Substitutions in a nanobody against Alicyclobacillus thioredoxin 1

The nanobody covers a patch of Alicyclobacillus thioredoxin 1 formed by a short helix, the loop after it, a turn leading into a strand, and the C-terminal tail. All structures here are models, and every binding outcome is a prediction drawn from them.

Target: MTELQCITSENVSVLAVKHSHLFLLADADWCEASQLFRKVVDEVRKECPDQFFWACIQADKEEDFCNRYGVQAVPSLLIFLQGSLFRRMVGYKSKEDLISQLADVWIQ

Starting nanobody: QVQLVESGGALVQPGGSLRLSCAASGFTVSSYLMRWYRQAPGKEREWVAGMAAGDGLTSYEDSVKGRFTISRDDARNTVYLQMNSLKPEDTAVYYCNVNAYGQYWGQGTQVTVSS

The two are predicted to dock like this:
Amino acid sequence: MTELQCITSENVSVLAVKHSHLFLLADADWCEASQLFRKVVDEVRKECPDQFFWACIQADKEEDFCNRYGVQAVPSLLIFLQGSLFRRMVGYKSKEDLISQLADVWIQ
Amino acid sequence: QVQLVESGGALVQPGGSLRLSCAASGFTVSSYLMRWYRQAPGKEREWVAGMAAGDGLTSYEDSVKGRFTISRDDARNTVYLQMNSLKPEDTAVYYCNVNAYGQYWGQGTQVTVSS
Repeated sequence: MTELQCITSENVSVLAVKHSHLFLLADADWCEASQLFRKVVDEVRKECPDQFFWACIQADKEEDFCNRYGVQAVPSLLIFLQGSLFRRMVGYKSKEDLISQLADVWIQ
Repeated sequence: QVQLVESGGALVQPGGSLRLSCAASGFTVSSYLMRWYRQAPGKEREWVAGMAAGDGLTSYEDSVKGRFTISRDDARNTVYLQMNSLKPEDTAVYYCNVNAYGQYWGQGTQVTVSS
């Protein structure tokens, strides 16, 4: 399984405009819920189309990102569609819950 | 049906300027991420610039930042790429792109920067 690419605050807007679908996991290595959710994200992204771009960002180290996108808790999954933030999902989600909440993203 | 038609490519001298157009039909350009790519002979197609749906946030590949500007005219349903301070390295076929329930590309327009 390929690890999620870690990015910084500076990279987010470039990637959001470079890819039609960007899924950005805001997590922290010290957070147990983030570690568990990362495994769920890894499972889900293997089932997604190749055109979907997945990355992670260390929320505890990227203050500018958190301030800009209103990220106050980890884990959080930010979904950018067509260059703009479409959805922010806060907290751990099971694989089934994550897949169900991504259904409308698949058709875009 | 989605169509993209690029135009405006030309032969220009180094340091010159050129404006490319991408006329779109079958969708509204402001509702989708619009992108410019380019492909030089023997190289992979590379992303150049993008403009987000809605408020139109823009971003650029590092080698063109400060020289190229993407814009759009919603009334004409057209996207532009203003290219200034052109260099021989900018020589390529330029493509407009959208993902609107599938990937769509124009036919491309040739830009050649040469003395």

Positions are numbered sequentially along each chain, not by an antibody scheme. At the outset, the binder's Trp47 and Ser59 rest on the target helix at Val14 and Val17, while its Leu33 touches Val17, Ser20 and Gln82. Each candidate is compared with the baseline, the best design so far.

Candidate 1. Consider L33R, which is predicted to worsen binding greatly. The binder's Leu33, in CDR1, packs against target Val17, Ser20 and Gln82, and its backbone hydrogen-bonds to Gln82. Arginine yields no reliable model of the complex, perhaps because a long, charged side chain fits poorly against valine. The baseline stands.

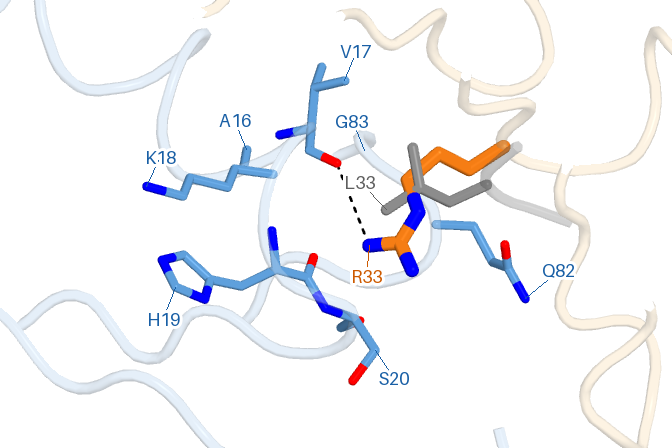
L33R near target Val17, Ser20 and Gln82, with the old side chain gray, the new one orange and target residues blue. Dashes in these pictures mark polar contacts in a single prediction; the text goes by what most predictions agree on, which may be fewer bonds.

Candidate 2. With L33W, predicted binding gets much worse. Tryptophan is hydrophobic like leucine, yet its placement on the target is uncertain. Size and shape therefore seem to matter beside target Val17 and Gln82, and Leu33 stays.

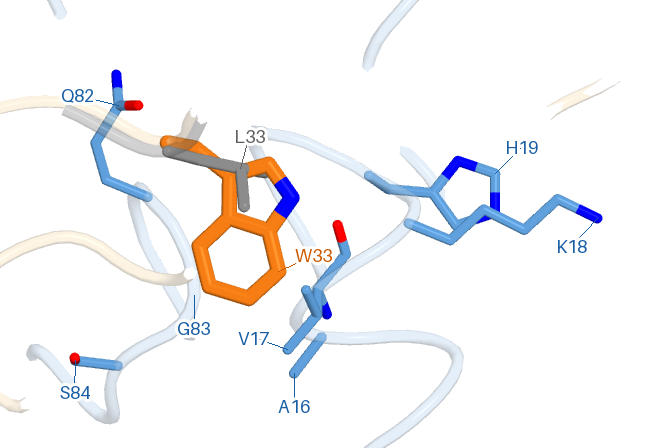
L33W, overlaid on the earlier pose, near target Val17 and Gln82.

Candidate 3. The sequence containing A52R and N99G is expected to bind far more loosely. In the baseline, Ala52 of CDR2 touches target Gly83, while Asn99 of CDR3 packs against and hydrogen-bonds to Ser20. Glycine leaves no side chain for that role, but with two substitutions and no trustworthy pose, the cause is unresolved. Neither is kept.

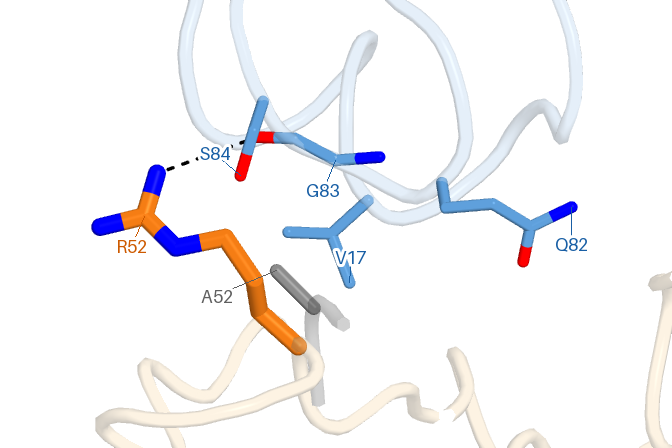
A52R near target Gln82, Gly83 and Ser84.

Candidate 4. A53S, in the binder's CDR2, leaves predicted binding about as it is. Serine preserves the backbone-to-backbone hydrogen bond with target Gln82 and adds one from its hydroxyl to that residue's backbone. Alanine's backbone bond to Ser84 disappears, so the exchange may simply be even. Ala53 remains.

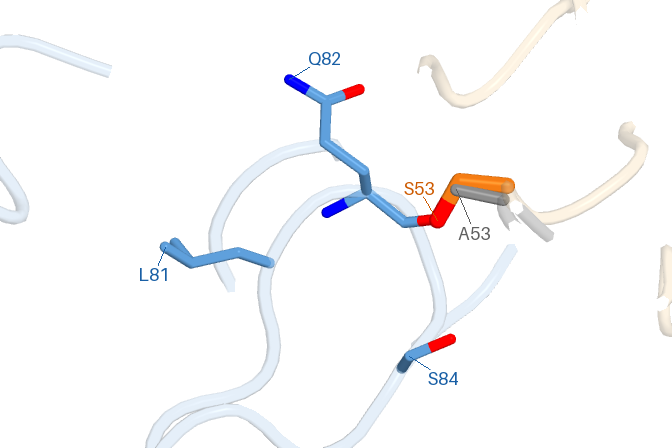
A53S beside target Gln82 and Ser84.

Candidate 5. The computed effect of L57R is roughly neutral. Leu57, in CDR2, only grazes target Ser13 and Val17. Arginine reaches the backbone of Gly83 with a hydrogen bond, but it also approaches the target's positively charged Arg68, and binder Ser59 loses contact with Val14. These costs plausibly cancel the gain, and the baseline is unchanged.

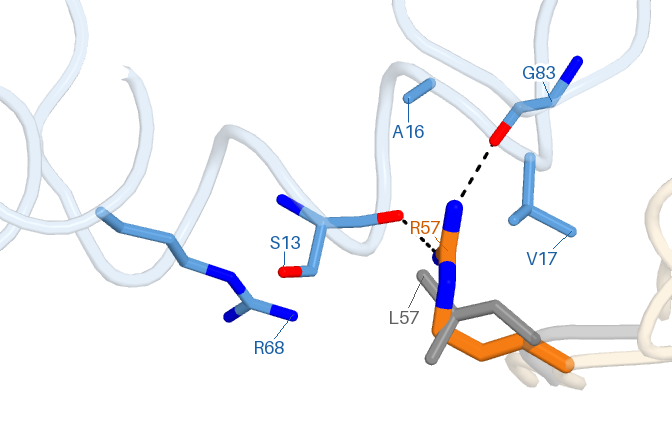
L57R among target Ser13, Val17, Arg68 and Gly83.

Candidate 6. Consider A52L with N99T, a pair predicted to worsen binding sharply. Leucine adds bulk where alanine meets target Gly83, and threonine branches close to the backbone where asparagine reaches Ser20. Either could disturb the fit, but the model is too uncertain to tell. Both are dropped.

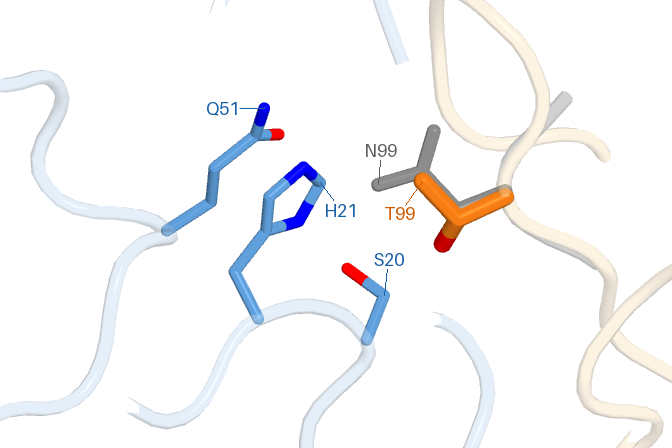
N99T, overlaid on the earlier pose, near target Ser20, His21 and Gln51.

Candidate 7. When it comes to L33F with L57D, predicted binding gets far worse. A rigid ring replaces the leucine against target Val17, a negative charge replaces the leucine at the interface's edge, and no dependable pose emerges. Earlier results cast suspicion on position 33, although aspartate may contribute. The baseline stands.

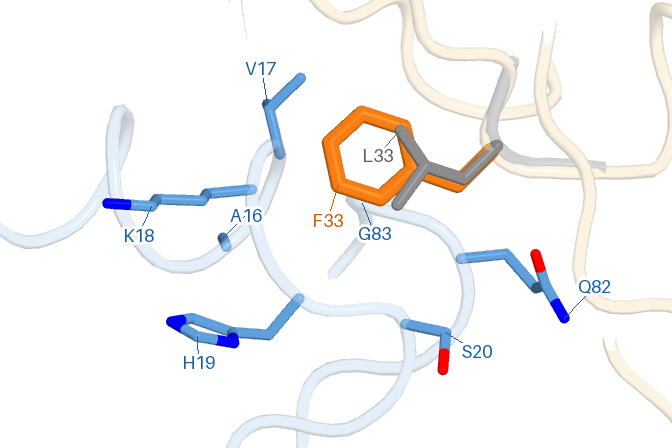
L33F, overlaid on the earlier pose, near target Val17, Ser20 and Gln82.

Candidate 8. The sequence containing A53S and N99E is expected to bind about as tightly as the baseline. Glutamate reproduces asparagine's contacts with target Ser20 and Gln82. Ser53 hydrogen-bonds to both Gln82 and Ser84, while binder Ser59 loses its packing on Val17. Extra hydrogen bonds need not pay, probably because exposed polar groups already bond with water. Neither substitution is adopted.

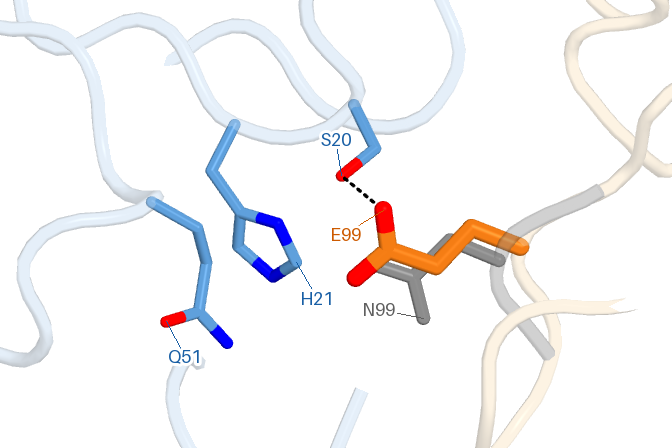
N99E near target Ser20, His21 and Gln51.

Candidate 9. Y32K and N99F, in CDR1 and CDR3, together strengthen predicted binding. Phenylalanine gives up the hydrogen bond to target Ser20 but packs against Ser20, His21, Gln51 and Gln108, keeping the backbone bond to Gln82. Lys32 only brushes Gln82, where tyrosine packed, and binder Tyr101 loses contact with Gln108. The ring's broader coverage is a plausible explanation, though neither substitution is tested alone. This becomes the baseline.

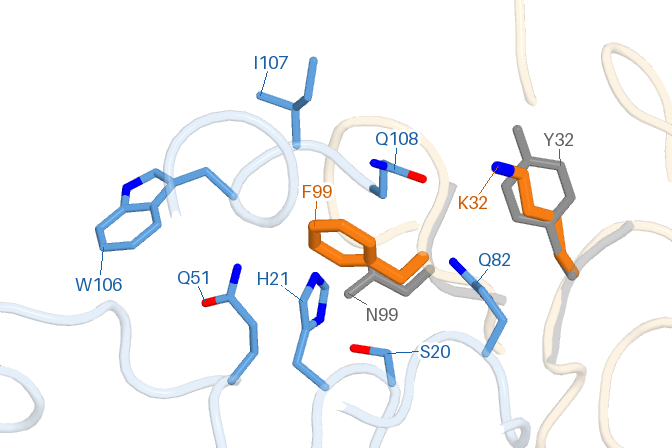
N99F and Y32K with target Ser20, His21, Gln51, Gln82 and Gln108.

Candidate 10. The computed effect of F99Y is negligible. Tyrosine covers the same target residues as phenylalanine, and its hydroxyl forms no new hydrogen bond with the target. The ring appears to be the useful part, and Phe99 stays.

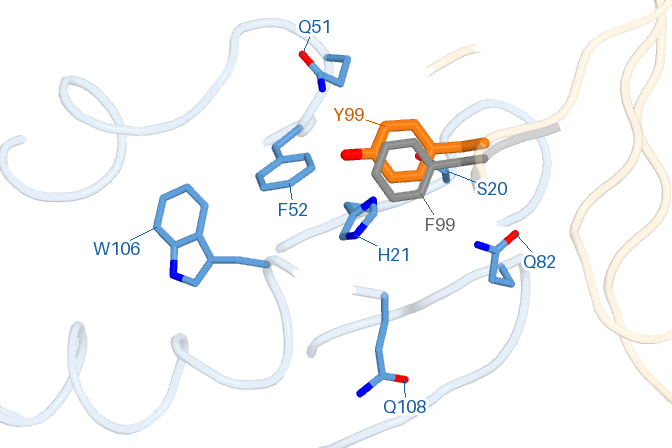
F99Y near target Ser20, His21, Gln51 and Gln108.

Candidate 11. Consider A52R with Y101R, which together are predicted to improve binding. Arg52 retains alanine's packing on target Gly83 and adds a hydrogen bond to its backbone, which is accessible because glycine has no side chain. In CDR3, Arg101 makes only marginal contact with Ile107, against which tyrosine packed. The credit cannot be divided, but arginine clearly can fit at 52, suggesting that N99G or the combination was the trouble in candidate 3. Both substitutions enter the baseline.

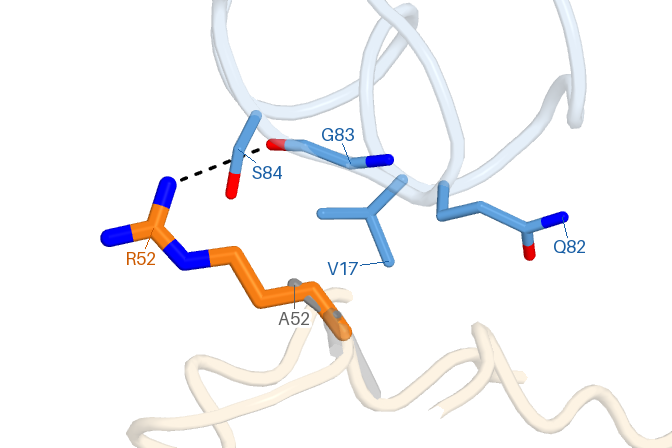
A52R beside target Gln82, Gly83 and Ser84.

Candidate 12. With R35D and F99Y, predicted binding gets much worse, and the model cannot place the binder with confidence. The baseline's Arg35, in CDR1, hydrogen-bonds to the backbone of target Lys18, a role that short, negatively charged aspartate is ill suited to fill. Since F99Y was neutral on the previous baseline, R35D is the likelier cause. Neither is kept.

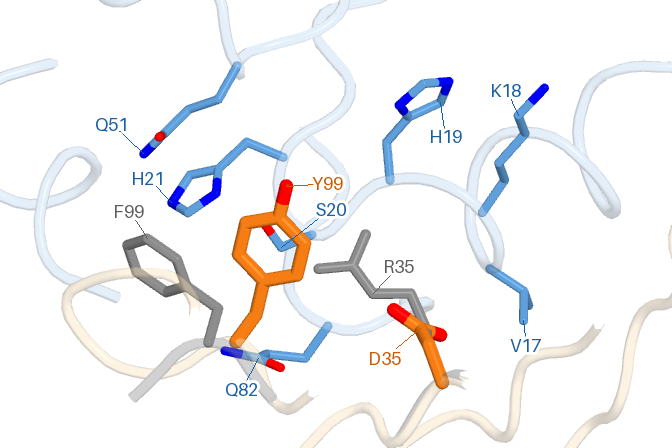
R35D and F99Y, overlaid on the earlier pose, near target Lys18, Ser20 and His21.

Candidate 13. The sequence containing L33Q is expected to bind far more loosely. Leu33 packs against target Val17 and Gln82 in this baseline, whereas glutamine gives no convincing complex. Glutamine is close to leucine in size but polar, which suggests that this spot needs hydrophobic character as well as fit. Leu33 stays.

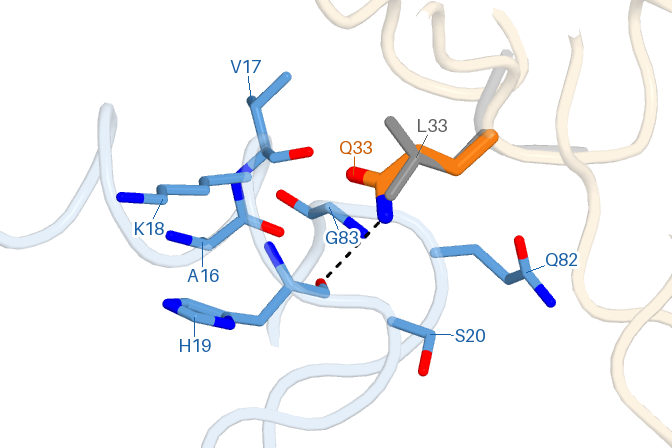
L33Q near target Val17, Ser20 and Gln82.

Candidate 14. S59R, in the binder's CDR2, strengthens predicted binding. Here serine touches only target Val17. Arginine packs along Ser13, Val14 and Val17 and hydrogen-bonds to Ser13, while the framework's Trp47 regains contact with Val17. Its hydrocarbon stem and polar tip seem well matched to a helix face offering both valines and a serine. This is the new baseline.

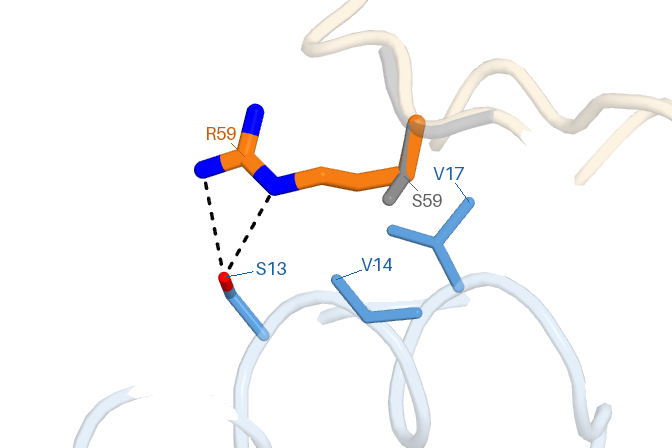
S59R against target Ser13, Val14 and Val17.

Candidate 15. The computed effect of L33S with R52L is strongly unfavorable. Serine offers little to pack against target Val17, and leucine cannot make arginine's side-chain hydrogen bond to Gly83. The pose is unreliable, so these explanations are tentative and cannot be separated. The baseline holds.

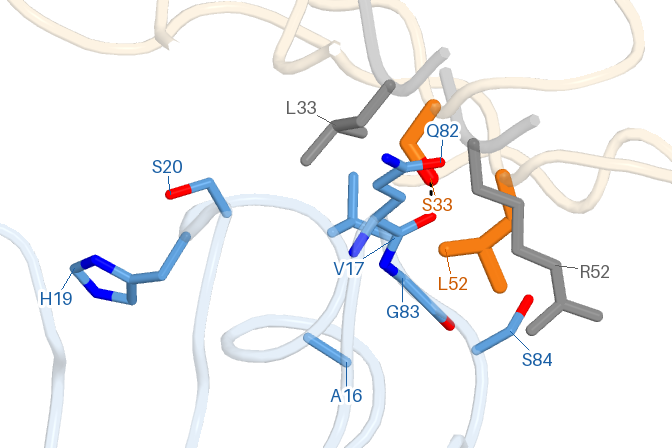
L33S and R52L near target Val17, Gln82 and Gly83.

Candidate 16. Consider K32N with R59M, a pair predicted to worsen binding greatly. Asn32, like lysine, only skims target Gln82. Methionine still packs along Ser13, Val14 and Val17, but the hydrogen bond to Ser13 is gone, and binder Trp47 loses contact with Val17. Each substitution also removes a positive charge. The contacts do not fully explain so large a drop, and neither substitution is isolated or retained.

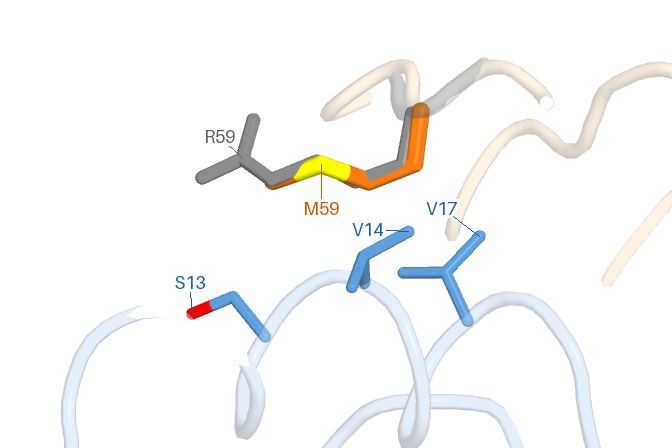
R59M against target Ser13, Val14 and Val17.

The best design overall is candidate 14, carrying Y32K, A52R, S59R, N99F and Y101R. Its interface is modelled with confidence, and it is predicted to bind far better than the starting nanobody.

Final nanobody: QVQLVESGGALVQPGGSLRLSCAASGFTVSSKLMRWYRQAPGKEREWVAGMRAGDGLTRYEDSVKGRFTISRDDARNTVYLQMNSLKPEDTAVYYCNVFARGQYWGQGTQVTVSS

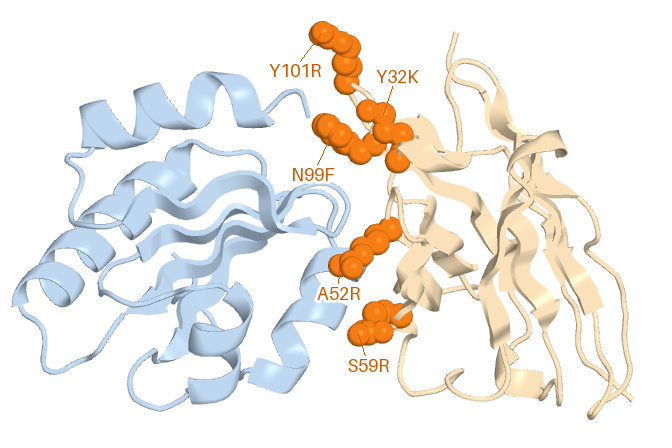
The final complex, with the target pale blue, the binder pale orange and side chains that differ from the start as orange spheres.

Against this target, the predictions favor a compact hydrophobic leucine at binder position 33, packed on target Val17 and Gln82, with Trp47 covering Val14, Val17 and Lys18. They favor long hydrogen-bond donors around these: Arg35 to the Lys18 backbone, Arg52 to the Gly83 backbone and Arg59 to Ser13, the last being the only gain traced to a single substitution. Position 99 suits an aromatic ring, phenylalanine or tyrosine, over target Ser20, His21 and Gln108. Binder Lys32 and Arg101 accompany gains but contribute little direct contact.

Above all, the predictions argue against replacing Leu33, whether with aromatic, charged or polar residues. They also caution against Asp35, Leu52, Met59, Asn32, and glycine or threonine at 99, although each appears only in paired substitutions. Adding hydrogen bonds through Ser53 or Arg57 brings no predicted benefit.